# Binder substitutions against an Alba-like domain protein

The target is the DNA/RNA-binding protein Alba-like domain-containing protein from the TACK group.

Target sequence: MFDAKMIEKTIDYTVEKFLITNEPVMELAMNVLEVLNKIGKITIKGKDESCPATVSVANIITQNVLNGTTKTDKISLSSEISDDGRMISTIEIIITKISN

Starting binder sequence: MSEEEKAFDRIEELISKALKKAREKVEKLGDLSPDERQKVLQEEMLKVFSKVRKIQIKDRDAKEKIAELFVEAAAEFQ

The two are predicted to dock like this:
């Protein structure tokens, strides 16, 4: 039986979307990079106050860590209704490894 | 100039002003860690996300171009 903390530390590489939370963007970027290195593609998503951090994570990966080996394929700006009934902004960014 | 073009120009201006404001704050504060620099940018960009939502652009291609402006501005901030 696995320890609950061990399970929480394991990144689920079968999930195609990575939700950006209120953690330091450098930590989030390292986690996103692990998925990207193993699968070659990831979608990151930010909601409301996390939209700017989502942009930051994408830039850290594409411009700082693996410069020239990754790109943003699609960037989607949208809105949704949050649990409290407010309209909030969302952004989704698809990052892929370049295969040349 | 069409209404869409005016809205796009306004959003581009808001993003540009937010980038400039973030740069000024970073310069005044000095000695910021990479995470602290990013938080300054994020605070200014959050204000722009709120204003863009209120403009209610419905065209999908226009929304994609606006999202690209946010990414490009953050890249220039580096």

All structures and binding outcomes here are computed predictions, untested by experiment.

## Step 1: Ile66→Glu

Compared with the starting design, Ile66→Glu confers diminished predicted binding. Ile66, in the binder's third helix, rests against target Leu77, whereas the variant has no reliably modelled placement. A charged carboxylate is probably a poor partner for leucine, and Ile66 stays.

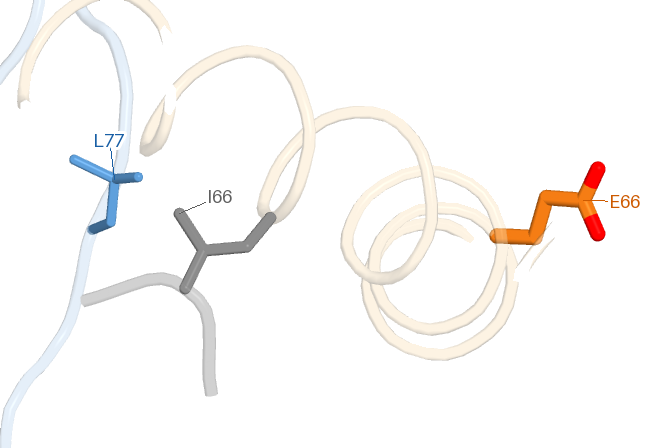
Ile66→Glu overlaid on the earlier pose near target Leu77, with the old side chain gray, the new one orange and the target residue blue. Only one of the repeated predictions is pictured each time, with dashes for its possible hydrogen bonds; the discussion ignores those that don't recur across predictions.

## Step 2: Phe49→Asn

Phe49→Asn appears to compromise predicted binding severely. From the binder's second helix, Phe49 nestles among target Cys51, Pro52, Leu77 and Ile91. With asparagine, the arrangement of the complex becomes uncertain, perhaps because a small polar amide cannot cover this nonpolar patch.

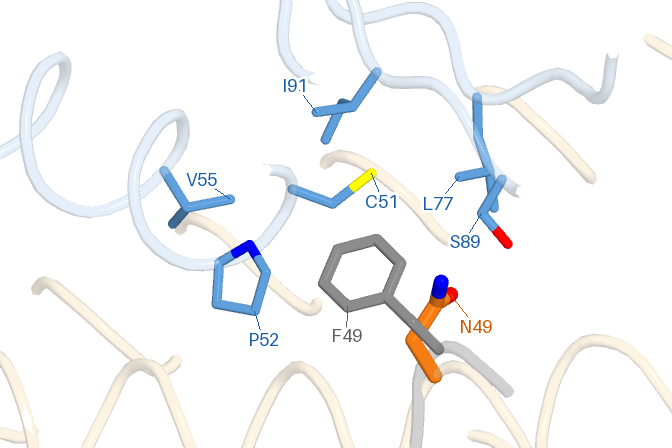
Phe49→Asn overlaid on the earlier pose, among target Cys51, Pro52, Leu77 and Ile91.

## Step 3: Phe49→Leu

After Phe49→Leu, the modelled interface is plausibly far less stable. Again, no dependable binding geometry replaces the ring's contacts. Since leucine is nonpolar too, the patch seems to need the size or flat shape of phenylalanine, which the binder keeps.

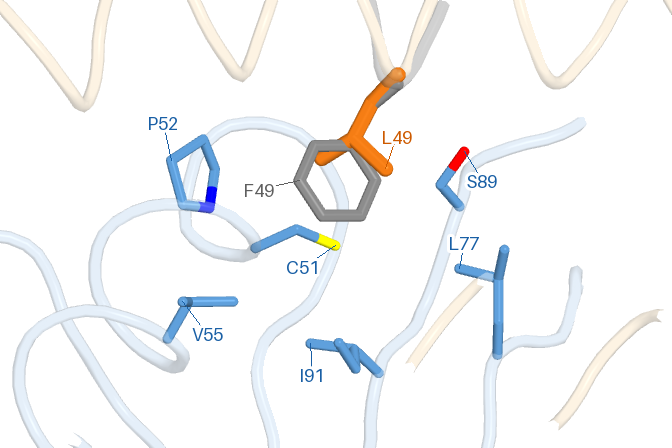
Phe49→Leu overlaid on the earlier pose, among target Cys51, Pro52, Leu77 and Ile91.

## Step 4: Ser50→Arg

Predicted binding improves under Ser50→Arg. Ser50, in the binder's second helix, has no lasting contact with the target, but arginine forms a salt bridge with target Asp48. Its length and positive charge likely engage a partner that serine cannot reach. This variant becomes the best design so far.

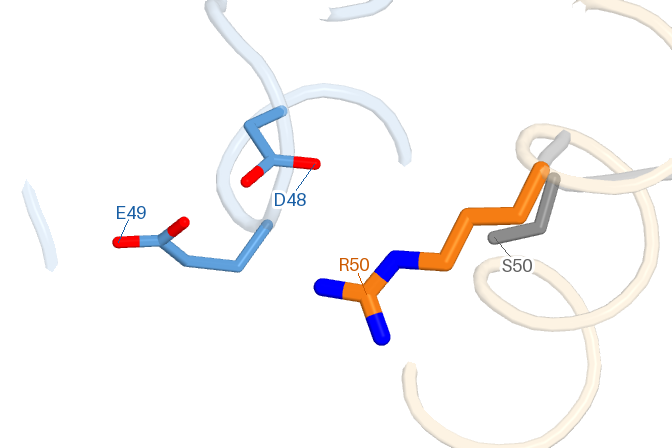
Ser50→Arg beside target Asp48 and Glu49.

## Step 5: Asp35→Ala

With Asp35→Ala, predicted affinity falls. In the best design so far, Asp35 of the second helix grazes target Pro24, Val25 and Met26. Alanine holds no steady contact, and binder Gln38 also loses its packing against target Val25. The aspartate may help seat this part of the helix.

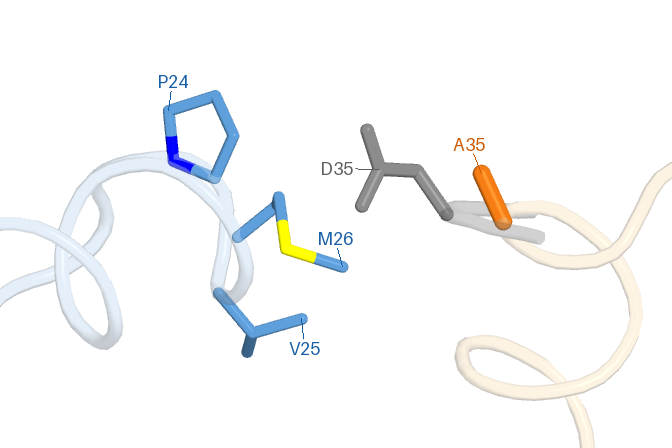
Asp35→Ala beside target Pro24, Val25 and Met26.

## Step 6: Glu64→Trp

The binding prediction for Glu64→Trp is a large loss. Glu64, in the binder's third helix, only brushes target Ile75 in the best design so far, although it forms a salt bridge with target Lys74 in the starting model. The tryptophan variant cannot be placed with confidence. Added bulk, lost charge or both could be responsible.

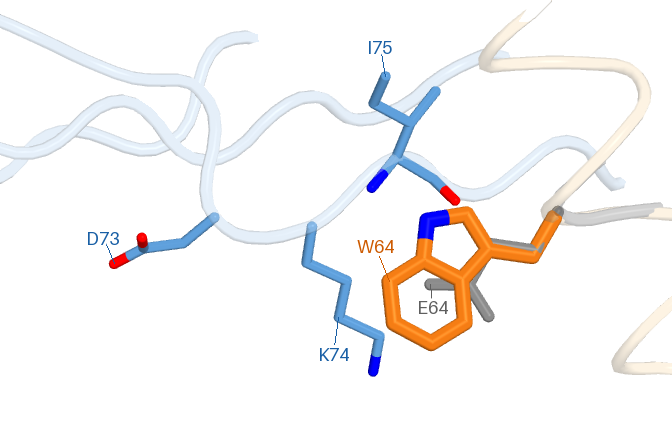
Glu64→Trp beside target Asp73, Lys74 and Ile75.

## Step 7: Glu64→Val

Against the best design so far, Glu64→Val confers weaker predicted binding. Valine touches target Ile75 lightly, just as glutamate does, so the contacts do not explain the decline. Because valine is small, excess bulk is unlikely to be the whole problem at this position.

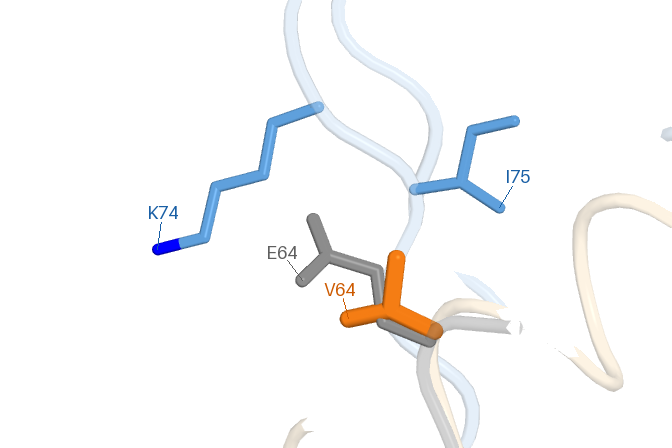
Glu64→Val beside target Lys74 and Ile75.

## Step 8: Glu64→Ile

Glu64→Ile appears to weaken predicted binding greatly. The light contact with target Ile75 gives way to an uncertain placement of the binder. Tryptophan, valine and isoleucine all remove a negative charge near target Lys74, a possible shared cause, though it does not explain why the losses differ in size. Binder Glu64 stays.

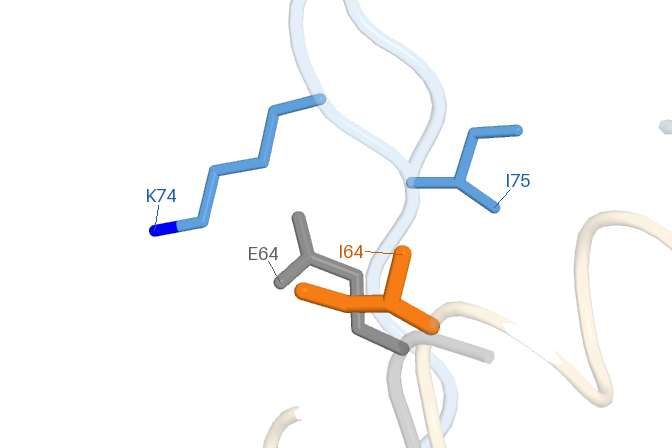
Glu64→Ile beside target Lys74 and Ile75.

## Step 9: Lys63→Asn

The computed interface after Lys63→Asn is plausibly less stable. Lys63, in the binder's third helix, skims target Leu77, while asparagine packs against it. That fuller contact does not account for the result. Asparagine's poorer fit to helices, or the lost charge, may matter more.

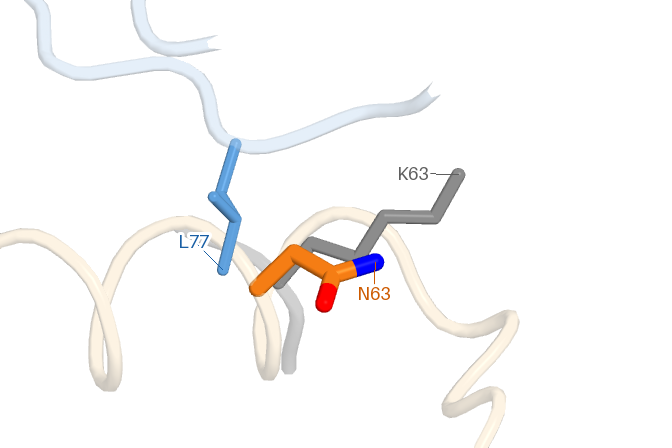
Lys63→Asn beside target Leu77.

## Step 10: Asp35→Val

Predicted binding is impaired under Asp35→Val. Valine gives up the faint contacts with target Pro24, Val25 and Met26, and binder Gln38 again leaves target Val25. Elsewhere, binder Gln42 gains a hydrogen bond to target Ser56 and binder Lys63 settles against target Leu77, apparently without making up the difference.

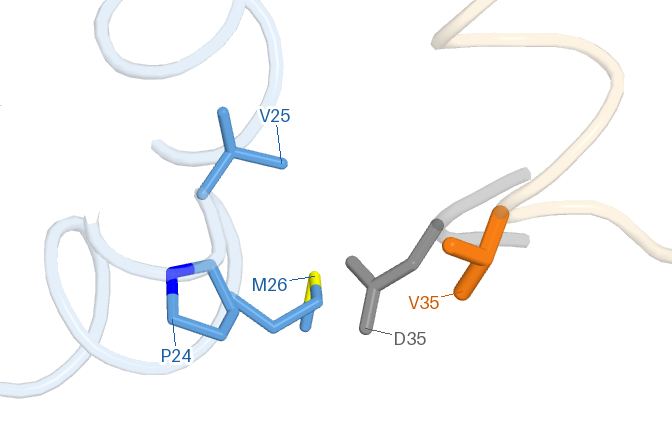
Asp35→Val beside target Pro24, Val25 and Met26.

## Step 11: Asp35→Phe

With Asp35→Phe, expected affinity drops. No trustworthy placement emerges to show whether the ring reaches aspartate's neighbours on the target. Small, branched and aromatic nonpolar replacements all fare worse, which suggests that the polar carboxylate matters. Binder Asp35 is retained.

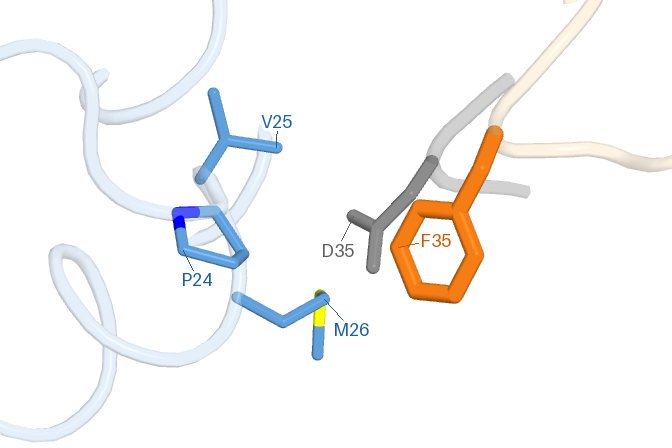
Asp35→Phe beside target Pro24, Val25 and Met26.

## Step 12: Arg53→Glu

The binding prediction for Arg53→Glu is a gain. Arg53, in the binder's second helix, lies against Met87 and Ile88 on a target strand. Glutamate contacts target Ile88 and Ser89, hydrogen-bonding to both the backbone and the side chain of that serine. These bonds may outweigh the like charge of nearby target Asp48.

Binder Gln42 also gains a hydrogen bond to target Ser56, and binder Met45 meets target Val55. Meanwhile, binder Phe49 and Val71 lose their packing against target Ile91 and Val55, respectively. Glu53 joins Arg50 in the best design so far.

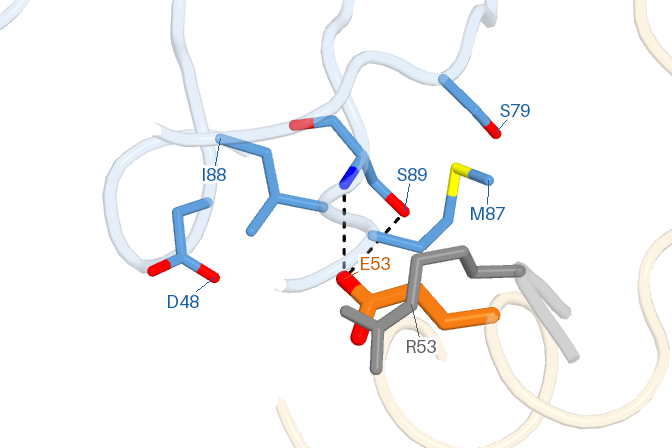
Arg53→Glu among target Asp48, Ser79, Met87, Ile88 and Ser89.

## Step 13: Gln42→Glu

Relative to the best design so far, Gln42→Glu confers diminished predicted binding. At this second-helix position, both side chains contact target Pro52 and Ala53 and hydrogen-bond to target Ser56. The losses lie nearby: binder Asp35 gives up its packing and backbone hydrogen bond with target Met26, and binder Gln38 leaves target Val25. The added charge may shift this stretch of helix.

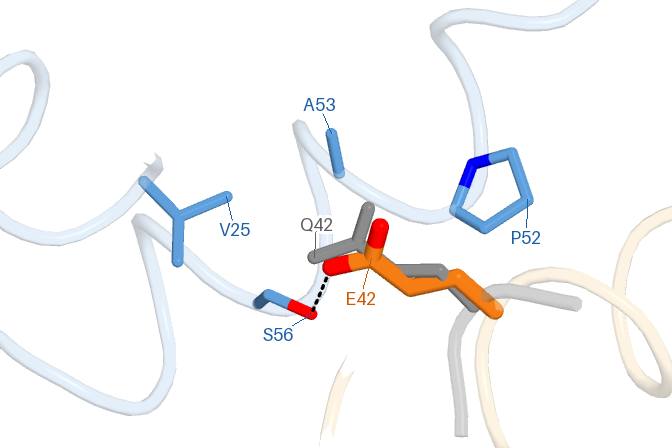
Gln42→Glu among target Val25, Pro52, Ala53 and Ser56.

## Step 14: Arg50→His

Arg50→His appears to compromise modelled binding sharply. Binder Arg50 bridges to target Asp48 despite the nearby positive charge of target Arg86, while histidine hardly reaches the aspartate. Binder Val71 regains target Val55, but binder Met45 loses it, and binder Gln42 loses its bond to target Ser56. Like serine, histidine probably lacks the length and charge needed here, so Arg50 stays.

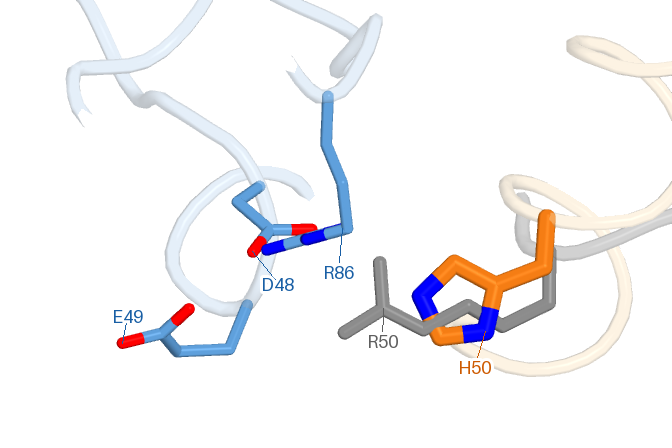
Arg50→His beside target Asp48, Glu49 and Arg86.

## Step 15: Ala75→Asn

After Ala75→Asn, the predicted interface is plausibly about as stable as before. Both side chains, on the binder's third helix, rest against target Gln63. The new asparagine and binder Gln78 gain hydrogen bonds to target Asn59, while the backbone of binder Val71 loses its own. The exchange seems to balance out, and Ala75 is kept.

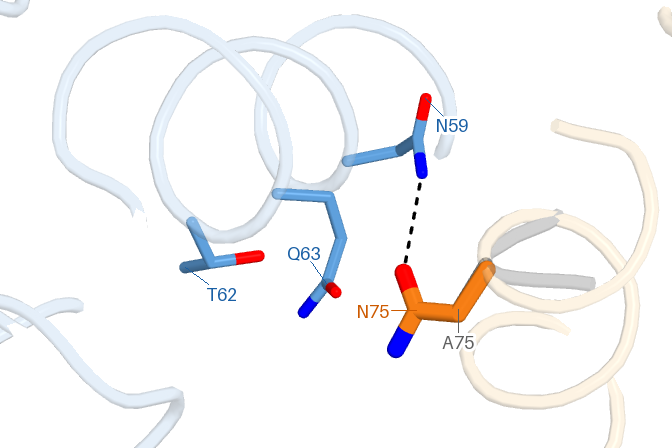
Ala75→Asn beside target Asn59, Thr62 and Gln63.

## Step 16: Gln38→Asp

Predicted binding is greatly improved under Gln38→Asp. At this second-helix position, aspartate keeps glutamine's packing against target Val25 and its hydrogen bond to target Ser56, so the local contacts do not explain the gain.

Farther along, binder Phe49 recovers target Ile91. Binder Glu53 gains a hydrogen bond to target Ser79, packs against target Met87 and no longer sits close to target Asp48. Binder Gln42 loses its bond to target Ser56, and binder Met45 leaves target Val55. The shorter side chain may let the whole helix settle more favorably, and Asp38 is carried forward.

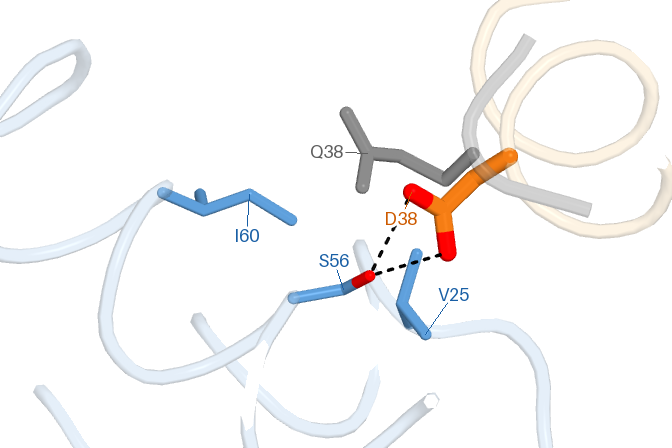
Gln38→Asp beside target Val25, Ser56 and Ile60.

## The design with Gln38→Asp, Ser50→Arg and Arg53→Glu

The best design overall carries these three substitutions. Its predicted binding is far better than that of the starting design, and its interface is modelled with confidence.

Final binder sequence: MSEEEKAFDRIEELISKALKKAREKVEKLGDLSPDERDKVLQEEMLKVFRKVEKIQIKDRDAKEKIAELFVEAAAEFQ

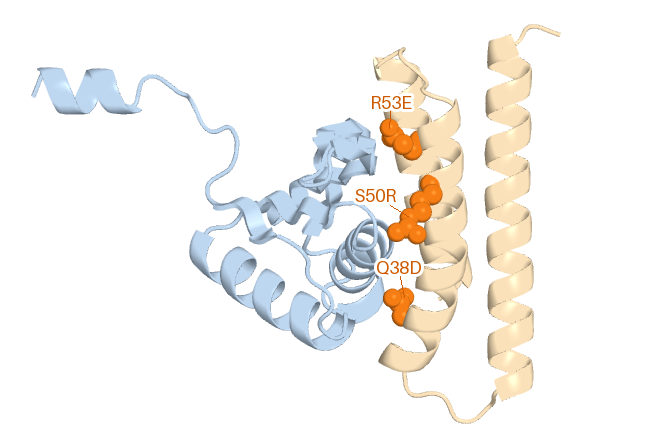
The whole final complex, with the target pale blue, the binder pale orange and binder Asp38, Arg50 and Glu53 as orange spheres.

## What this target wants from a binder

The predictions favor a nonpolar centre, with an aromatic ring at binder position 49 against target Cys51, Pro52, Leu77 and Ile91. Around it, binder Met45 meets target Pro52, binder Ile66 meets target Leu77, and binder Ala67 and Val71 cover target Ile75. Of these supporting positions, only 66 is tested.

At the edges, they favor charged side chains of suitable length. Binder Asp35 hydrogen-bonds to the backbone of target Val25 and Met26, and the short Asp38 bonds to target Ser56. The long binder Arg50 pairs with target Asp48, while binder Glu53 bonds to target Ser79 and Ser89.

In the binder, the predictions argue against smaller side chains at 49, serine or histidine at 50, nonpolar replacements at 35 or 64, glutamate at 42 or 66, and asparagine at 63. Position 75 tolerates either alanine or asparagine.